Substitutions in a minibinder against Roseivivax acylphosphatase

The starting design is an 87-residue minibinder that lies against an acylphosphatase from Roseivivax with its third strand and second helix. All structures and effects on binding described here are computed rather than measured, and they may be mistaken.

Target sequence: MAEIAAKVTVRGKVQGVGYRAYVQEKAAGAHVRGWVRNAEDGSVEALLAGEALDIEKVVQEMRGGPSGAQVEDVQSAPASTDEARGCKDLVVRQ

Starting design: MSFEEFLERAERELSKEMREEFGDDGLRLNIKYDPDERIIKIYVYYGGETFVADVDVEDPSEEIYEEIFEDLRRAHRYQLKLLKQQQ

Here is the predicted structure of the unmutated complex.
Amino acid sequence: MAEIAAKVTVRGKVQGVGYRAYVQEKAAGAHVRGWVRNAEDGSVEALLAGEALDIEKVVQEMRGGPSGAQVEDVQSAPASTDEARGCKDLVVRQ
Amino acid sequence: MSFEEFLERAERELSKEMREEFGDDGLRLNIKYDPDERIIKIYVYYGGETFVADVDVEDPSEEIYEEIFEDLRRAHRYQLKLLKQQQ
């Protein structure tokens, strides 16, 4: 089994609308672990670790977001699986 | 072929593929085995940053080297895909 990591930054009206809980729900359904947090610049940042196809599923769900969100941009970059060390599921960080 | 020799060859072959696709733009690849975790780690170095993927290897017998190589290549190809999307 191969596990990779992606760091995903989501911009738009995405804080204060249940976005992090939405990502947590979708990641659990796709067996993706890692973390998600609100960033100081108003974006939501997620570290996703799992199989490539599962990560792609979560990223596609993140493009839509929950009903209160207005997602304007989703950017993915490679990351290190070491950044998800100790995360057994997708945890919300402050 | 020993597992160490296999990994050295895999690193050379995947590095060659990477150079052919991206050129020598400061991308470097290193593949190392962690025997305690039973994980092959794929390190990609770019722009002063390091990206890591993991490939589980329960029993590194020669009979499964081809399968291991395909897993390494798939993981590495996805790292490269994400790098392209970043640009």
């Amino acid at each position: 089994m191969a596990e990779i990591a992606a760091k995903v930054t989501v911009r738009g009206k995405v804080q204060g609308v249940g976005y992090r809980a939405y990502v947590q729900e979708k990641a659990a359904g796709a067996h993706v672990r890692g973390w998600v947090r609100n960033a100081e610049d108003g974006s939501v940042e997620a570290l996703l670790a799992g199989e490539a196809l599962d990560i792609e599923k979560v990223v596609q769900e993140m493009r839509g977001g929950p009903s209160g969100a207005q997602v304007e941009d989703v950017q993915s970059a490679p990351a290190s699986t070491d950044e998800a060390r100790g995360c057994k599921d997708l945890v919300v960080r402050q | 072929m020993s597992f160490e020799e296999f990994l050295e060859r895999a690193e050379r072959e995947l590095s060659k593929e990477m150079r052919e696709e991206f050129g020598d733009d400061g991308l470097r690849l290193n593949i190392k085995y962690d025997p305690d975790e039973r994980i092959i780690k794929i390190y990609v170095y770019y722009g002063g940053e390091t990206f890591v993927a993991d490939v589980d290897v329960e029993d590194p017998s020669e009979e499964i080297y081809e399968e291991i190589f395909e897993d390494l290549r798939r993981a590495h190809r996805y790292q490269l895909k994400l790098l392209k999307q970043q640009q």

The binder's third strand pairs backbone to backbone with the target: V52 with target A79 and T81, D54 with target E3, and D56 with target M1. From the helix, Y78 rests on target I4, A52 and E56, while L82, L83 and Q86 cover a patch formed by target A6, A77 and P78. Binder K41 and K81 form salt bridges with target D82 and E56, respectively. Each candidate is made from, and compared with, the best design so far, called the reference.

What does K41H do on the binder's second strand? Predicted binding is much weaker. The lysine pairs with target D82, whereas the histidine candidate cannot be placed reliably on the target. Histidine is shorter and mostly uncharged, so it probably cannot sustain that salt bridge.

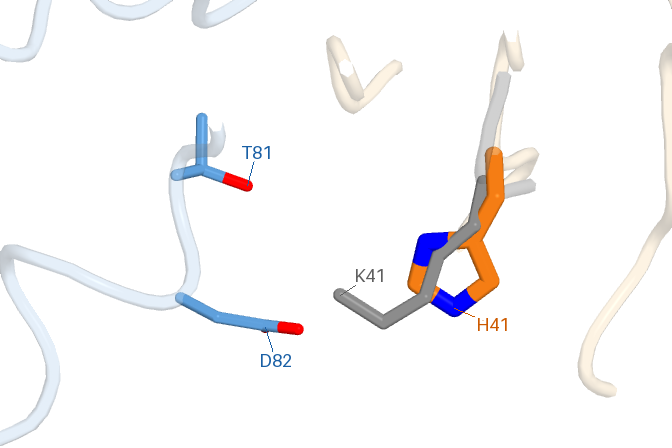
K41H near target T81 and D82, with the old side chain in gray, the new one in orange and target residues in blue. Throughout, dashed lines are the polar contacts of just the one model drawn; some don't hold up in repeat predictions, and the text doesn't count them.

What does K41R do at the same position? It is predicted to improve binding greatly, and R41 enters the reference. Arginine keeps the salt bridge with target D82 and adds a hydrogen bond to T81. Its long reach and broad charged tip seem to outweigh the nearby like charge of target R85.

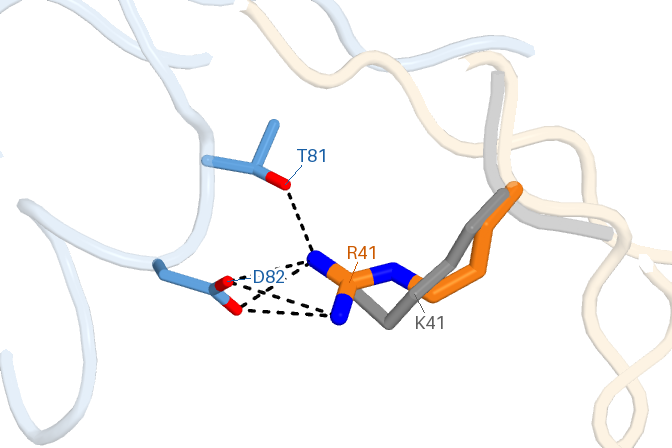
K41R with target T81 and D82.

How does Q79Y fare in the binder's second helix? The calculation strongly disfavors it. The glutamine only grazes target P78, and with tyrosine no dependable binding arrangement emerges. The ring may be too bulky here.

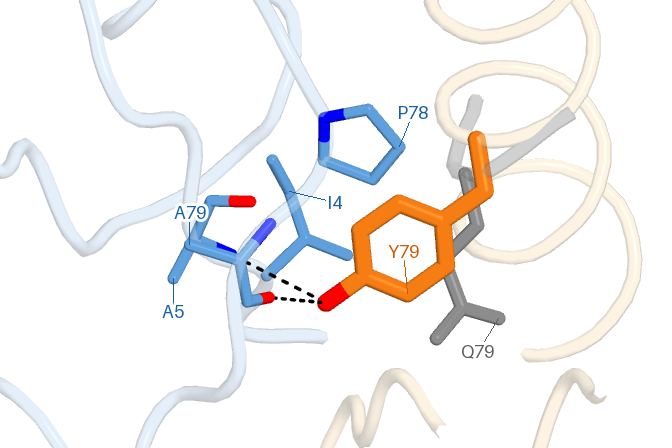
Q79Y with target I4, A5, P78 and A79.

What follows from Y78G, one residue earlier? Predicted binding is stronger, and G78 is carried forward. The tyrosine packs against target I4, A52 and E56 and hydrogen-bonds to E56; glycine only brushes I4 and A52. Elsewhere, binder L82 loses contact with target A77, but binder R74 gains a salt bridge with target E51. Removing the ring may let the helix settle differently, despite glycine's usual cost to helix stability.

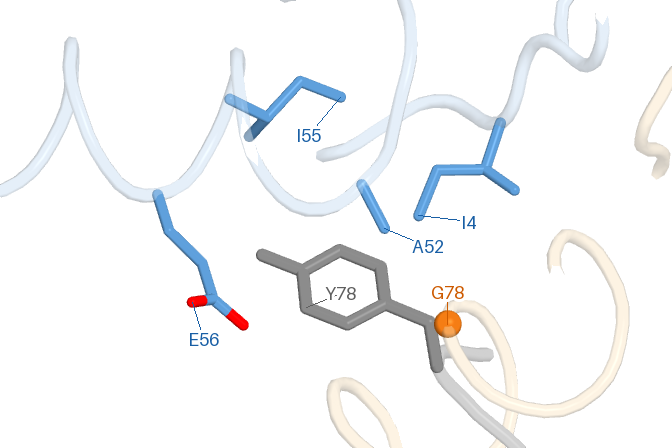
Y78G with target I4, A52, I55 and E56.

How does Q79Y fare with G78 beside it? It is predicted to impair binding severely. In this reference the glutamine packs on target I4. Tyrosine also reaches P78 and hydrogen-bonds to the backbone of target A5 and A79, and binder T50 and V52 gain hydrogen bonds around target S80. However, the salt bridge from binder R74 to target E51 disappears, suggesting that the ring displaces the binder.

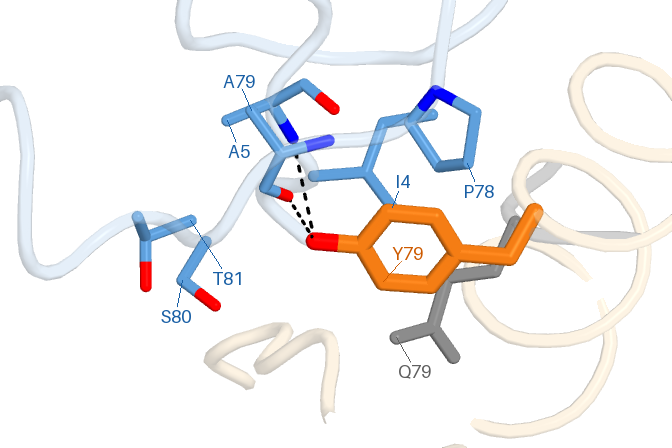
Q79Y with target I4, A5, P78, A79, S80 and T81.

What is the effect of F51Y on the third strand? Predicted binding is essentially unchanged, so the reference keeps F51. Either ring lies against target P78 and A79, and the added hydroxyl finds no evident partner.

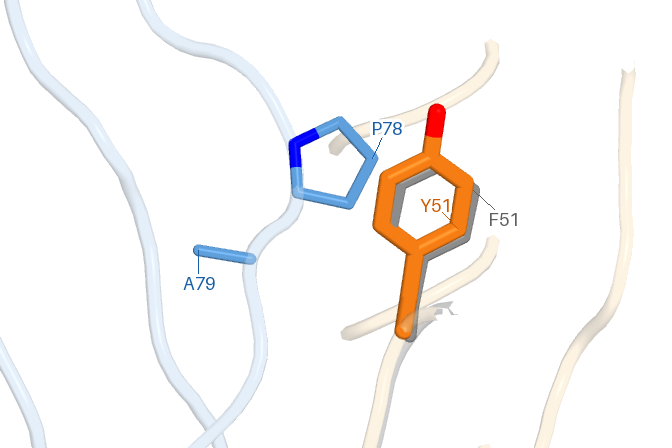
F51Y with target P78 and A79.

What happens when D56I and Q86R are made together? The calculation shows no real preference, and neither is kept. Binder I56 retains the backbone hydrogen bond with target M1 and adds packing against it, while R86 covers target A77 and P78 as the glutamine does. Binder T50 and V52 also gain hydrogen bonds with target S80, to no net benefit.

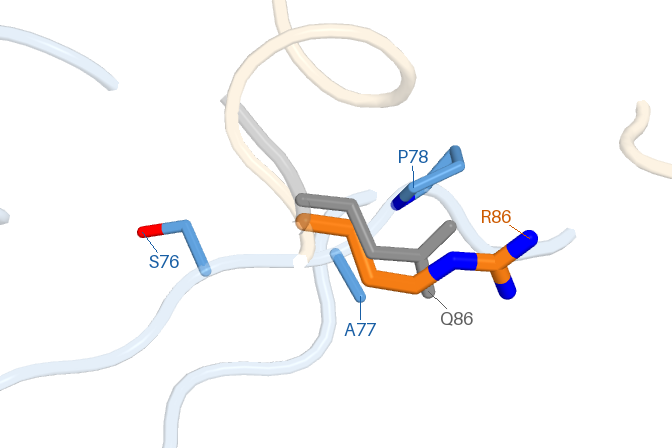
Q86R with target S76, A77 and P78.

How about L83K with Q86N, near the end of the helix? Predicted binding is far weaker. In the reference, L83 sits on target P78 and Q86 on A77 and P78; the candidate has no trustworthy placement. A charge against the nonpolar proline is a plausible cause, though this pair alone cannot separate the two substitutions.

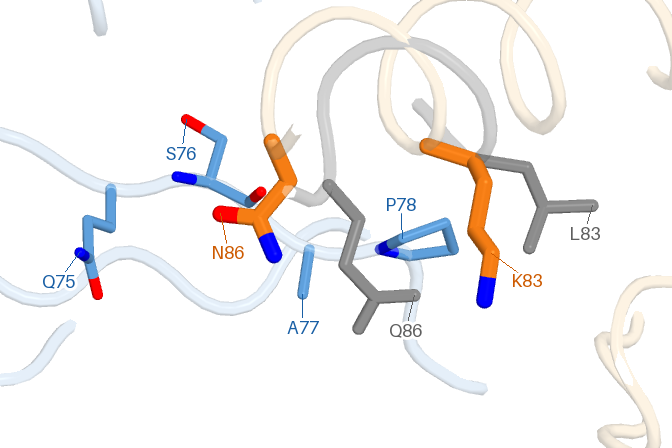
L83K and Q86N with target Q75, S76, A77 and P78.

What does Q87M do at the binder's last residue? It leaves predicted binding about level and is not adopted. The glutamine makes only glancing contact with target Q75, and methionine makes no lasting contact, so this position appears to contribute little.

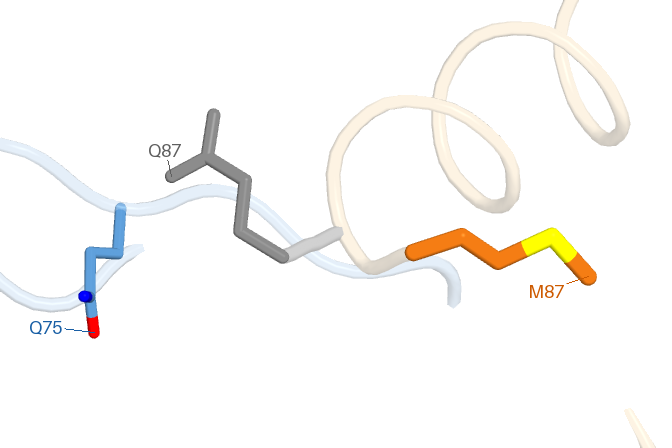
Q87M with target Q75.

What comes of R74H in the second helix? It is predicted to impair binding. Arginine forms a salt bridge with target E51, whereas histidine merely skims E51 and A52. As at binder position 41, a long, positive side chain seems the better partner for a target carboxylate.

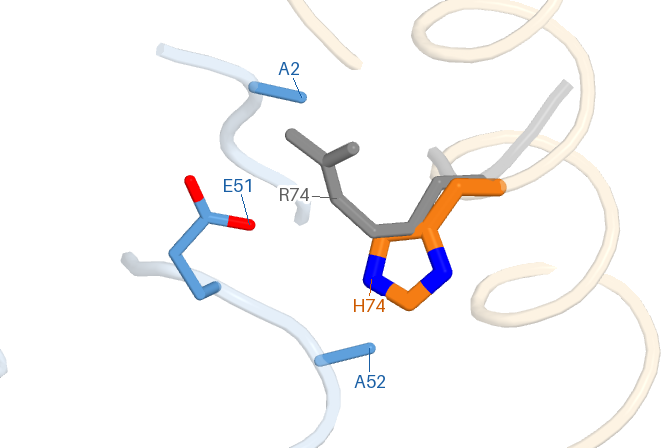
R74H with target A2, E51 and A52.

What does Q86N do alone? Predicted binding hardly moves, and the reference stands. The shorter asparagine keeps target A77 and gives up P78. This tolerance points to L83K as the likely source of the loss when the two are combined.

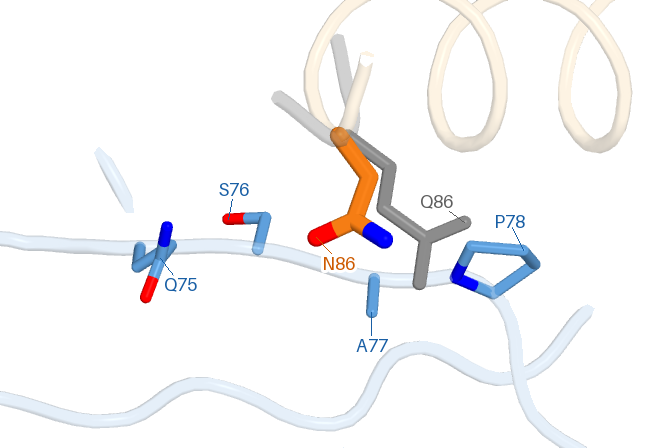
Q86N with target Q75, S76, A77 and P78.

How do D36E and Q86S fare together? The pair is favored by the calculation, and both join the reference. Binder position 36 lies in a loop and has no steady contact with the target as either residue. Serine at 86 keeps target A77 and releases P78, much as asparagine does. These contacts do not explain the gain, and neither substitution can be credited alone.

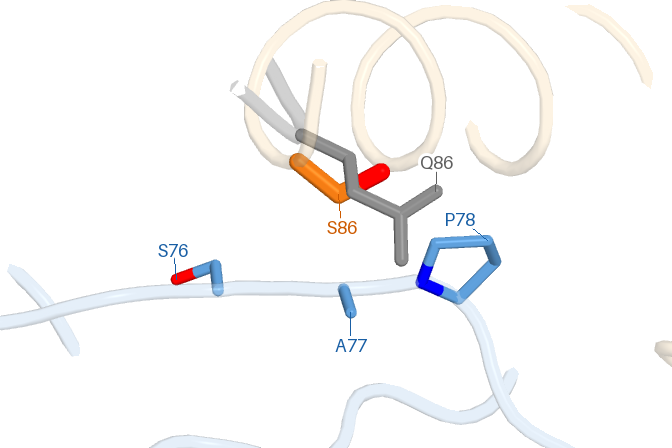
Q86S with target S76, A77 and P78.

What does Q79Y do in this updated reference? Predicted binding is much weaker. The glutamine packs on target I4, while tyrosine spreads over I4, P78 and A79 and hydrogen-bonds to the backbone of A5 and A79. Binder T50 and V52 gain hydrogen bonds around target S80, but V52 loses its backbone pairing with target A79, and binder D54 stops packing on target T81. In every setting tried, the ring seems to disturb the fit.

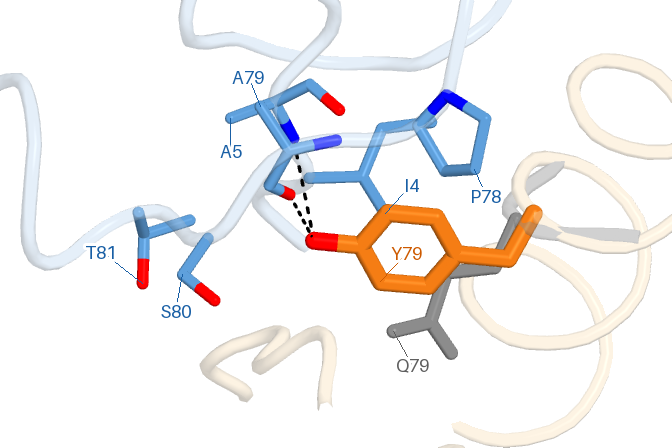
Q79Y with target I4, A5, P78, A79, S80 and T81.

What is the effect of V52Y on the third strand? The calculation disfavors it heavily. Valine pairs through its backbone with target A79 and T81 and packs on S80. Tyrosine packs on S80 and D82 and has a backbone hydrogen bond with S80, but the original pairing is gone. The larger side chain probably pulls the strand out of alignment.

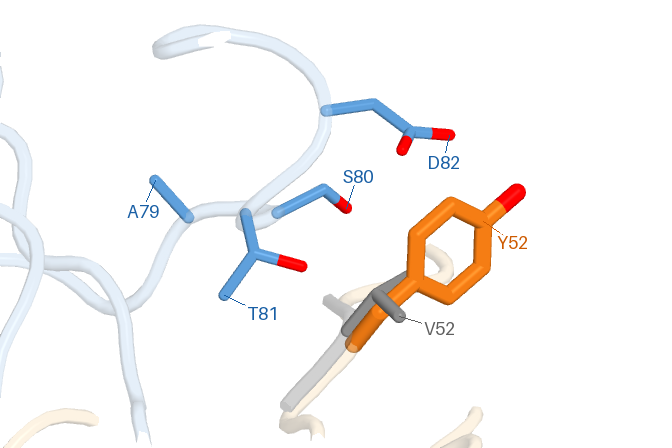
V52Y with target A79, S80, T81 and D82.

What happens with A75V in the second helix? It is predicted to impair binding sharply. Alanine lightly touches target A2 and I4, and valine packs against both. New contacts also appear with target S80 and I4, and binder D54 moves away from the like charge of target E3. Yet binder Q79 leaves target I4, and V52 loses its backbone pairing with target A79. Even this modest added bulk may act as a wedge.

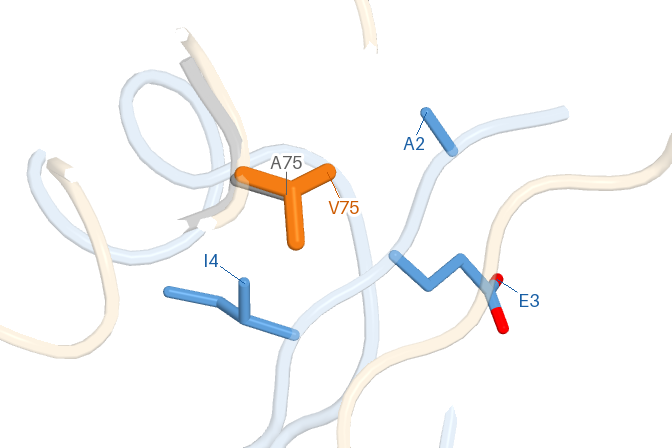
A75V with target A2, E3 and I4.

How does L82W fare further along the helix? Predicted binding is far weaker. Leucine nestles against target A6 and P78, while the tryptophan candidate yields no reliable complex. The large, rigid ring system probably exceeds the space available.

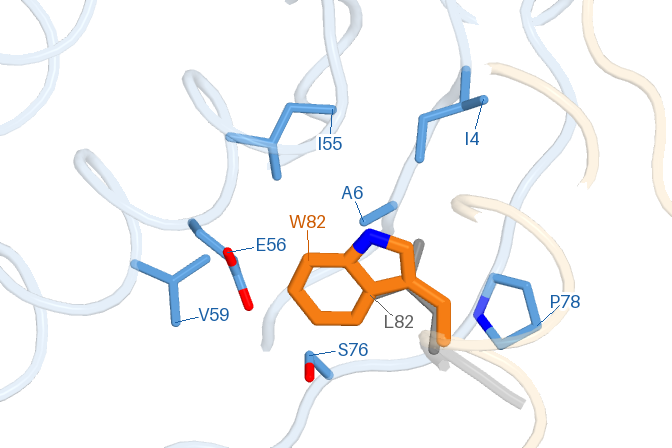
L82W with target I4, A6, I55, E56, V59, S76 and P78.

And what does L82I do there? It is disfavored by the calculation. Isoleucine keeps target A6 and P78 and adds S76 and A77, but binder V52 loses its backbone pairing with target A79. Isoleucine matches leucine in size and branches closer to the backbone, so shape appears to matter here as well.

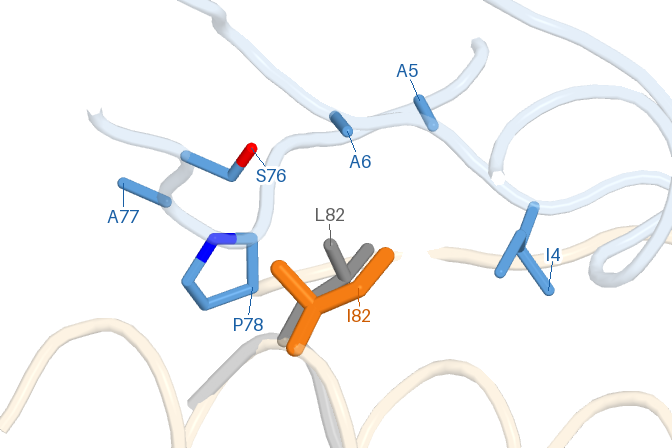
L82I with target I4, A5, A6, S76, A77 and P78.

The best design overall carries D36E, K41R, Y78G and Q86S. Its predicted binding is much stronger than that of the starting design, and its interface is modelled with confidence.

Final design: MSFEEFLERAERELSKEMREEFGDDGLRLNIKYDPEERIIRIYVYYGGETFVADVDVEDPSEEIYEEIFEDLRRAHRGQLKLLKQSQ

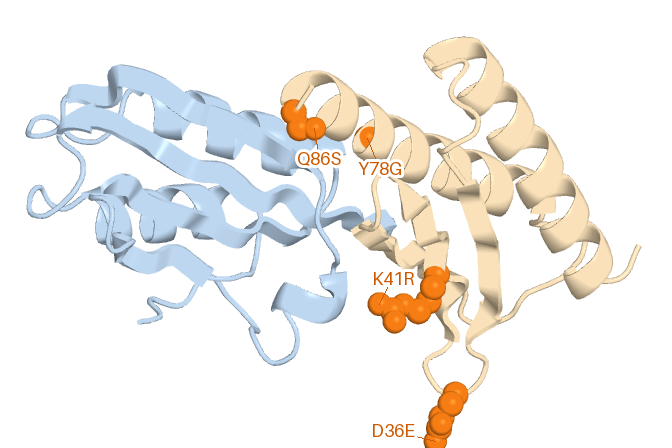
The final complex, with the target in pale blue, the binder in pale orange and the side chains that differ from the start as orange spheres.

For this target, the predictions favor a binder strand whose positions 52, 54 and 56 pair with the backbone of target A79, T81, E3 and M1, with a compact valine at 52 and an aromatic ring at 51 over target P78 and A79. They favor long, positive side chains facing the target's acidic residues: R41 for D82 and R74 for E51. Binder K81 also pairs with target E56, though no alternative is tested.

Along the helix, the predictions favor small residues at 75 and 78, glutamine at 79 against target I4, and leucines at 82 and 83 on the nonpolar patch around target P78. Positions 86 and 87 appear more tolerant. They disfavor histidine at 41 or 74, added bulk at 52, 75, 79 or 82, isoleucine at 82 and probably a charge at 83. Extra contacts bring no predicted benefit in these candidates when they come at the cost of the strand pairing or a salt bridge.